# Fitting a minibinder to a capsid cement protein

The target is the capsid cement protein of Pseudoglutamicibacter cumminsii: MAMNQLYPEARHIAVAAPNAIESGDPVIIGGLAGVAQTTAGKGETVTIWLDGSYELPVSGTPKTGDVVSLKGKTLAVGTGTAFGVVITADQAAGTAEIVPLGAHNPAAVASS

The starting design is an 83-residue helical minibinder: PSEDELIKAGMQRLIRMKQQQNQEYLQQLEEELKAAAGDGKAGAALRAQIQQEKQNIQAADQSNQQAAKEFLERRRERKKQQS

Co-folded model of the target and the binder:
């Protein structure tokens, strides 16, 4: 059963994983920022969600409206490739609700 | 400022950051085109690449602006139903 059946407006895409990815990981693939639905090894197909908001681990002290960036599997304000915007932070849990916002430009993503 | 205003400002900042990165990338390609002056095949390939990248960047920018707008609209609608 496809998860997009729960949210008719939700978008997802199947792409080749550039490295090992675990379900729930924040990812930027081909300039698209999203959250992995499935676990995949390098070269295997991974489904990523591109629409909506997600509760994700974030280091430091993010605040509503901050831009968070991805470096490796870590989200933080500042260093890395720009990933999304903080909606609300749960500082006690070390997480935040984040909306990913993707832009297609593989070269710009690589140089971040 | 309200939460929605802070979120909107963050989304606009994110979009501007991506626009700046894309302009820097296009500038690099334009410089490569200048360096290829007098090499007809390399120049034509770079011109084609630059046109394609401009189109891709424009499409990505439009998609990001629309996604930001739709998210904020859905958020406002949910708040109205809660009050």
């Amino acid at each position: 059963m496809a998860m997009n059946q729960l949210y008719p407006e939700a978008r997802h895409i199947a792409v080749a994983a550039p490295n090992a990815i675990e379900s729930g990981d924040p990812v930027i693939i081909g300039g698209l920022a999203g959250v992995a639905q499935t676990t995949a090894g390098k070269g295997e197909t991974v489904t990523i969600w591109l629409d909506g908001s997600y509760e994700l681990p974030v280091s430091g002290t993010p605040k509503t409206g901050d831009v968070v960036s991805l470096k490796g599997k870590t989200l933080a304000v500042g260093t890395g490739t720009a990933f999304g915007v903080v909606i609300t932070a749960d500082q006690a849990a070390g997480t935040a609700e984040i909306v990913p916002l993707g832009a297609h430009n593989p070269a710009a993503v690589a140089s971040s | 400022p309200s939460e929605d205003e802070l979120i909107k400002a963050g989304m606009q900042r994110l979009i501007r950051m991506k626009q700046q990165q894309n302009q820097e990338y296009l500038q690099q390609l334009e410089e490569e085109l200048k360096a290829a002056a007098g090499d007809g095949k390399a120049g034509a390939a770079l011109r084609a690449q630059i046109q394609q990248e401009k189109q891709n960047i424009q499409a990505a920018d439009q998609s990001n602006q629309q996604a930001a707008k739709e998210f904020l609209e859905r958020r406002r609608e949910r708040k109205k139903q809660q009050s």

The site on the target combines nonpolar strand residues (V67, A82, V85, I87, V99), loops carrying D51, T64 and L101 through N105, and a short helix beginning at A107. Every structure here, and every verdict on whether binding rises, falls or holds, is computed rather than measured.

Each design adds binder mutations to the reference, the best design so far, and is compared with it.

## 1. L6Q + Q21E

On binder helix 1, L6 rests on target T64 and Q21 grazes target A108. What happens when both become more polar?

Computed binding holds steady, so the starting design remains the reference. Q6 still meets T64, suggesting that this contact does not require leucine, while E21 brushes target T81 and A82.

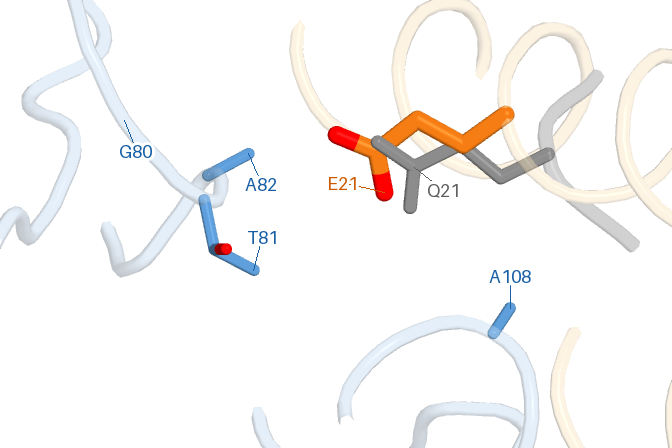
Q21E, with the old side chain gray, the new one orange, and target residues including T81, A82 and A108 blue. In every panel, a dashed line is a polar contact in that particular model; the text goes by what most predictions agree on, which may be fewer bonds.

## 2. I7W + R78K

I7 sits against target T64 and I87, while R78 has no steady partner. How do a larger hydrophobe and a conservative swap fare?

Computed binding goes down sharply, and no reliable pose emerges. The likeliest explanation is that tryptophan is too bulky for isoleucine's space.

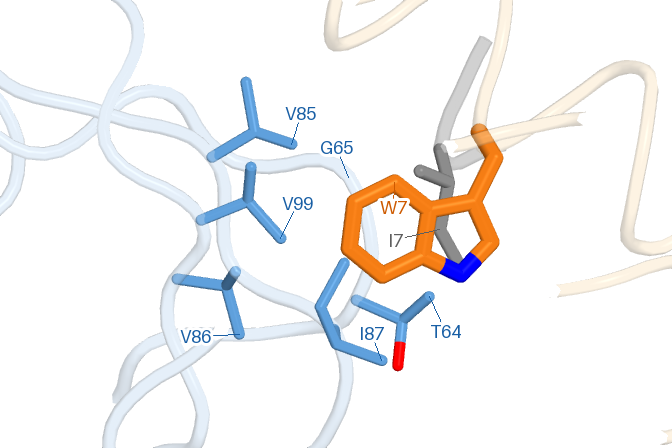
I7W laid onto the reference pose, near target T64, V85 and I87.

## 3. L14D + F71Y

L14 nestles among target V67, A82, G84, V85 and L101, and F71, on helix 2, covers target I87 and V99. What follows from adding a charge and a hydroxyl?

Computed binding goes far down, leaving the binder's placement uncertain. Burying aspartate among nonpolar groups is probably costly, though the tyrosine may contribute.

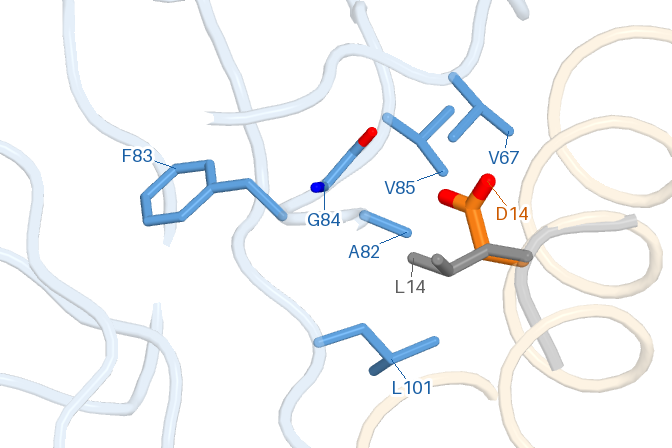
L14D laid onto the reference pose, among target V67, V85 and L101.

## 4. R13K + N22T

R13 leans on target V67, and N22 just reaches target N105. Do these chemically modest mutations matter?

They leave computed binding about level. K13 keeps the V67 contact, plausibly through the hydrocarbon stem that both lysine and arginine have. T22 finds no lasting partner.

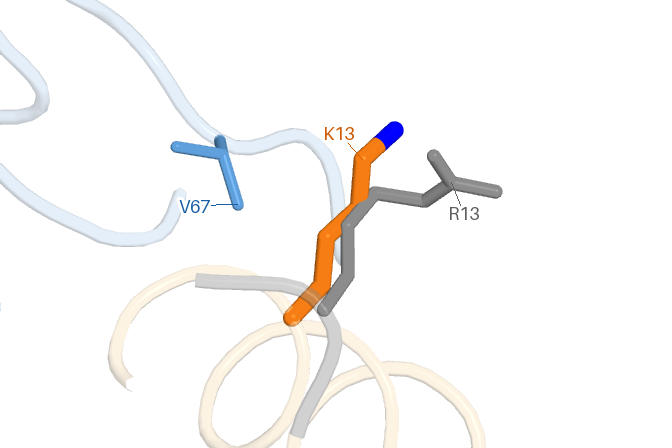
R13K beside target V67.

## 5. L6K + I7H

Both L6 and I7 contact target T64, and I7 also meets target I87. What do polar side chains do here?

Computed binding goes down steeply, with no dependable pose. Since position 6 accepted glutamine, histidine at 7 is the stronger suspect, but lysine's charge could also matter.

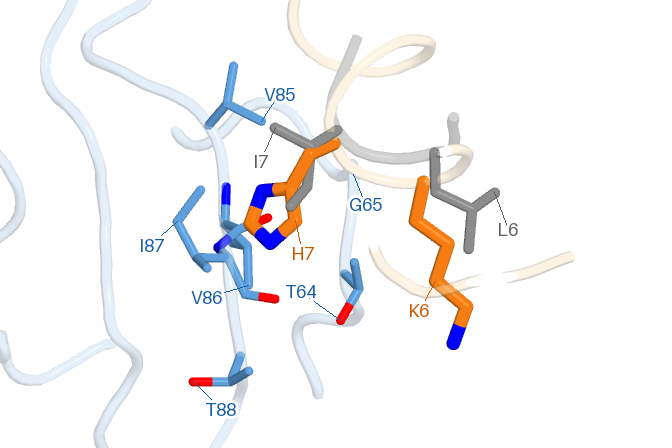
L6K + I7H laid onto the reference pose, near target T64 and I87.

## 6. L6Y + L14V

Suppose L6, on target T64, grows while L14, amid the nonpolar strands, shrinks. Which way does the balance tip?

Computed binding goes down. Y6 retains T64, but V14 reaches only target V67 and L101, losing A82, G84 and V85. Valine seems too short to fill this space.

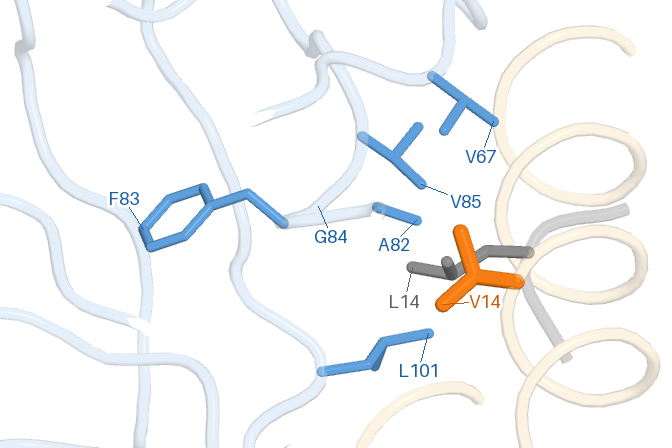
L14V among target V67, A82, V85 and L101.

## 7. N64M + R75E

On helix 2, N64 hydrogen-bonds to the backbone of target G102, and R75 skims target I87. How do methionine and glutamate compare?

The pair sends computed binding down. The pose shifts, M64 only grazes target L101, and E75 makes no stable contact. Methionine cannot replace the amide's hydrogen bond, which may explain part of the loss.

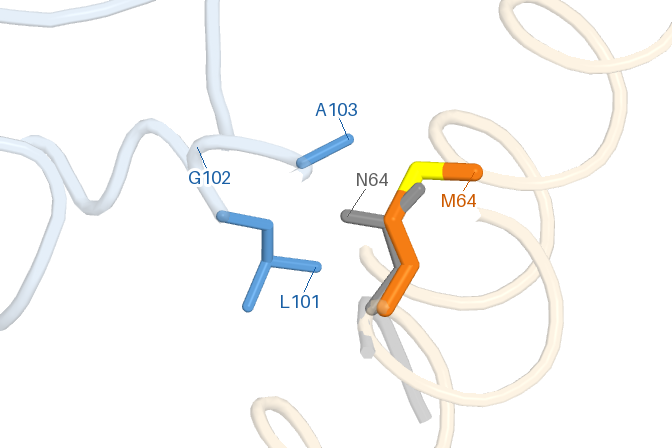
N64M beside target L101, G102 and A103.

## 8. L14R + K18Y

L14 fills the nonpolar patch around target V85, and K18 hydrogen-bonds to the backbone of target A82. What if they become arginine and tyrosine?

Computed binding goes down a long way, and the complex cannot be placed with confidence. Charge at 14 is again a plausible cause, although tyrosine's share is unknown.

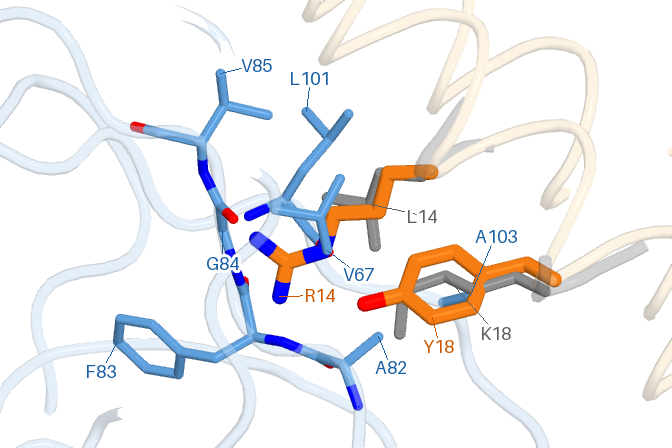
L14R + K18Y laid onto the reference pose, near target V67, A82 and L101.

## 9. I57T + R74F

I57 has no regular partner, whereas R74 forms a salt bridge with target D51. What comes of changing both?

Computed binding hardly moves. F74 loses touch with the target, and T57 hydrogen-bonds to target N105. Either the salt bridge contributes little or the new bond offsets its loss.

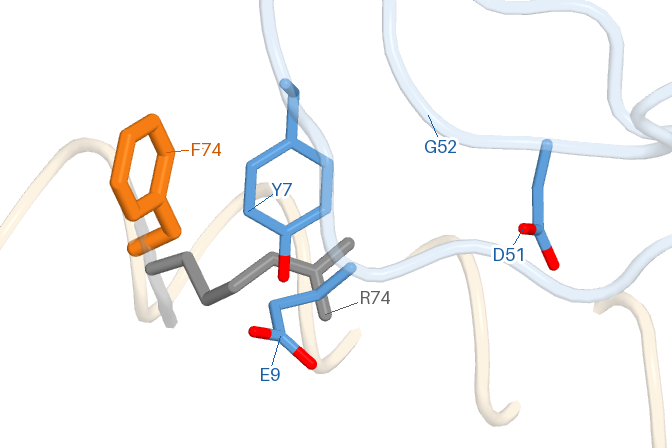
R74F with target Y7, E9, D51 and G52.

## 10. K18I + Q21E

K18 bonds to the backbone of target A82, and Q21 lightly touches target A108. What happens with a branched hydrophobe and an acid in their places?

Computed binding goes up, and this design becomes the reference. I18 lies against target L101, G102 and A103, while E21 brushes target A103, N105 and A108. Q21E made little difference alongside L6Q, so nonpolar packing by I18 is the likelier cause, though neither mutation is tested alone.

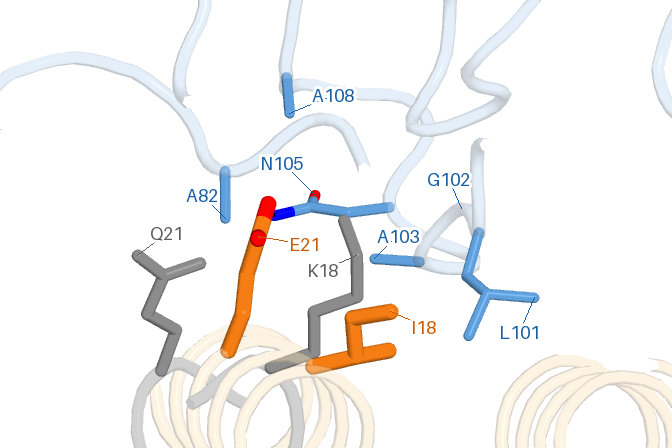
K18I + Q21E near target L101, G102, A103 and N105.

## 11. I7L + R13I

I7 contacts target T64 and I87. R13 rests on target V67 and now also bonds to the backbone of target G65. How do leucine and isoleucine perform?

Computed binding is essentially unchanged, and the reference stays. L7 keeps both partners, and I13 keeps V67 without the hydrogen bond, suggesting that packing suffices at these positions.

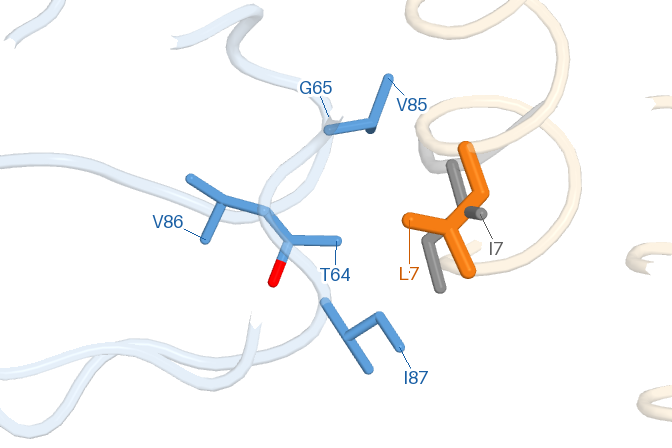
I7L beside target T64, V85 and I87.

## 12. I7S + I18H

I7 meets target T64 and I87, while I18 covers the target loop from L101 to A103. What if both turn polar?

Computed binding goes down heavily, and no trustworthy pose remains. Removing hydrophobic packing at two points on the same helix probably explains it.

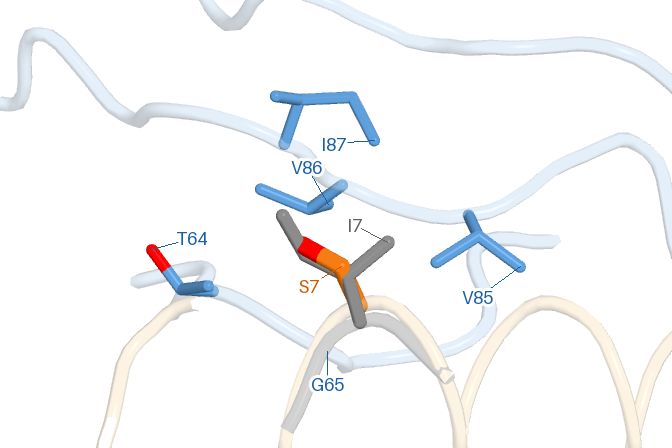
I7S laid onto the reference pose, near target T64 and I87.

## 13. L14W + E21T

L14 sits between the target's strands and L101, while E21 skims target A103, N105 and A108. What do a large ring and a small polar group bring?

Computed binding goes down. In a shifted pose, W14 gains target G102 but loses A82 and G84, and T21 settles on A108. The ring may be too large to seat the helix as leucine does.

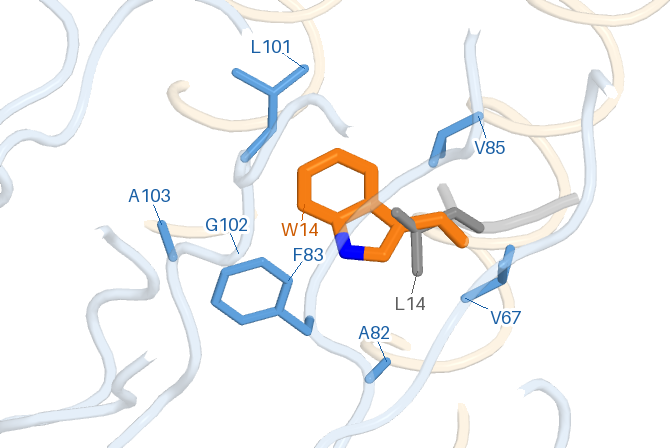
L14W among target V67, V85, L101 and G102.

## 14. I7A + L14R

Here I7, against target T64 and I87, is trimmed, and L14, against target V67, V85 and their neighbors, gains a charge. How does the design respond?

Computed binding goes down drastically, without a credible pose. Lost packing and a buried charge could each be responsible.

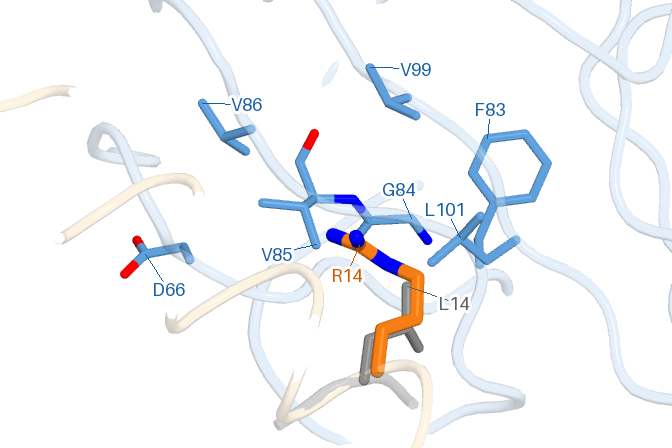
L14R laid onto the reference pose, near target G84, V85 and L101.

## 15. E3P + L72M

E3 only brushes target T64, and L72 has no consistent target contact. What do proline and methionine change?

Computed binding goes up, so both mutations join K18I + Q21E in the reference. Neither residue gains a contact, so their own contacts do not explain the result. Elsewhere, binder M11 replaces I15 against target L101, E21 bonds to target H104, and Y25 meets target A107. Proline may suit the start of helix 1, but that is conjecture.

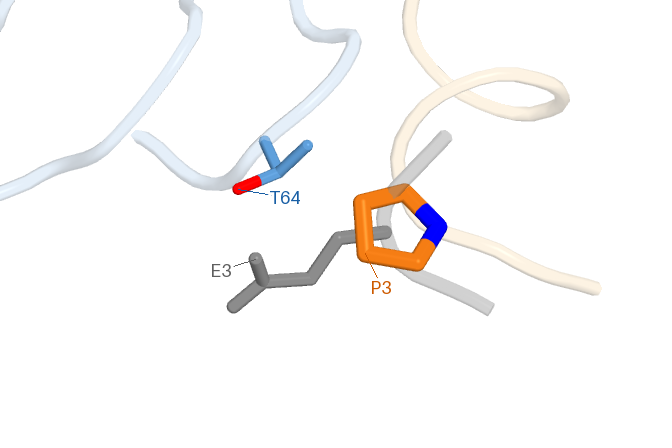
E3P beside target T64.

## 16. Y25F + A68E

Y25 lies along target A107, A108 and S111, and A68 grazes target L101. What is the effect of removing a hydroxyl and adding an acid?

Computed binding stays about the same, and neither mutation is kept. F25 holds A107 and A108 but loses S111, suggesting that the ring is enough. E68 still only grazes L101.

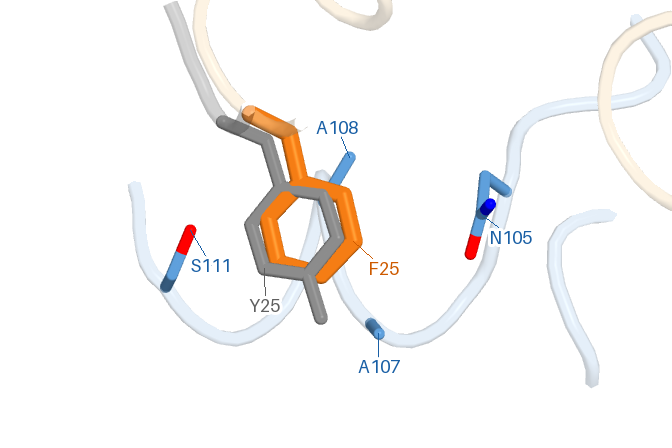
Y25F beside target A107, A108 and S111.

## 17. G10Q + A60G

G10 lightly touches target G65, V67 and V85, while A60 rests on target A103. What if the first gains a side chain and the second loses one?

Computed binding goes far down, with no clear pose. Glycine at 10 probably lets helix 1 approach the strands closely, and glutamine would obstruct it. Glycine at 60 could also cost packing and loosen helix 2.

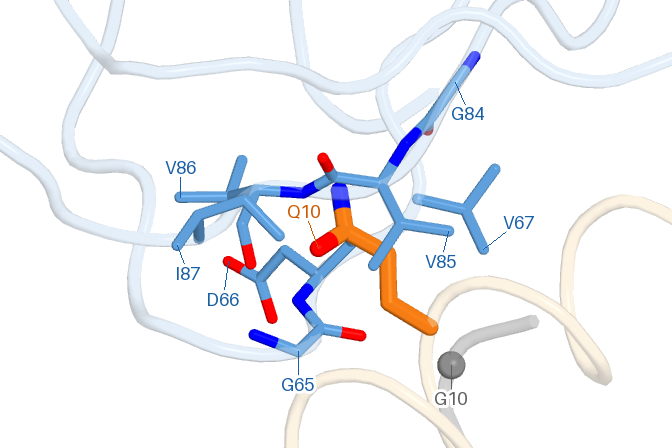
G10Q laid onto the reference pose, near target G65, V67 and V85.

## 18. L6V + E53K

L6 contacts target T64, and E53 hydrogen-bonds to target N105 in this reference. How do a shorter hydrophobe and a charge reversal fare?

Together they bring computed binding down. V6 keeps T64, but K53 loses the bond and merely brushes target P106. Binder Y25 also leaves target A108 and S111. Lysine's inability to accept that hydrogen bond may matter, as may valine's weaker preference for helices.

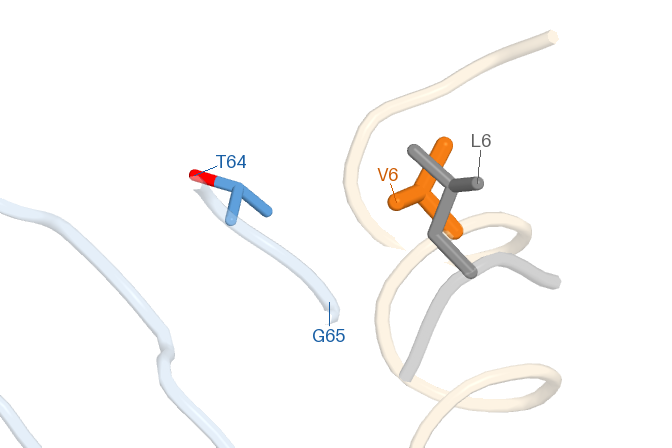
L6V beside target T64 and G65.

## 19. L6A + I7V

L6 and I7 share target T64, with I7 also on target I87. What happens if both shrink but stay nonpolar?

Computed binding goes down. A6 still touches T64, while V7 keeps only I87. The smaller pair probably covers this end of the site less fully.

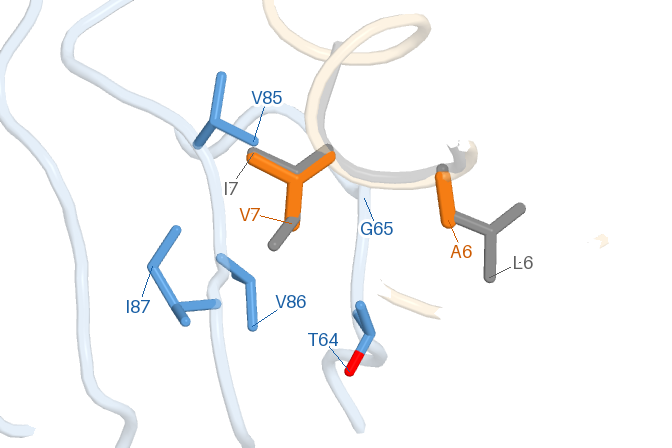
L6A + I7V near target T64, V85 and I87.

## What this target asks of a binder

The best overall is design 15, carrying E3P + K18I + Q21E + L72M. Its computed binding is above the starting design's, and its interface is predicted with confidence.

Its sequence is: PSPDELIKAGMQRLIRMIQQENQEYLQQLEEELKAAAGDGKAGAALRAQIQQEKQNIQAADQSNQQAAKEFMERRRERKKQQS

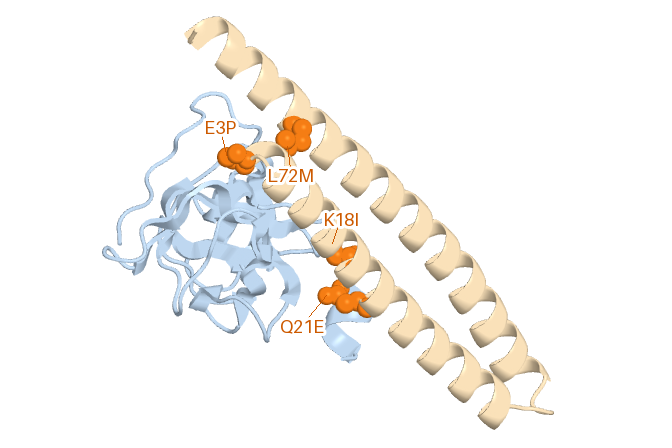
The final complex, with the target pale blue, the binder pale orange, and side chains that differ from the start as orange spheres.

Because the mutations come in pairs, preferences at single positions are inferences. The predictions favor a closely fitted nonpolar face on binder helix 1: isoleucine or leucine at 7 against target T64 and I87, glycine at 10, leucine at 14 among target V67, V85 and L101, and isoleucine at 18 on the loop around target G102. Binder M11 and F71 extend this surface over target V99.

Around that core, they favor an aromatic ring at 25 against the target helix, and hydrogen-bonding side chains at binder 53 and 64 facing the target loop. Position 13 tolerates other side chains that reach target V67, position 6 accepts glutamine, and the salt bridge from 74 appears replaceable. The changes to avoid, by these predictions, are charge or a different size at 14, small, polar or very bulky residues at 7, and probably added bulk at 10.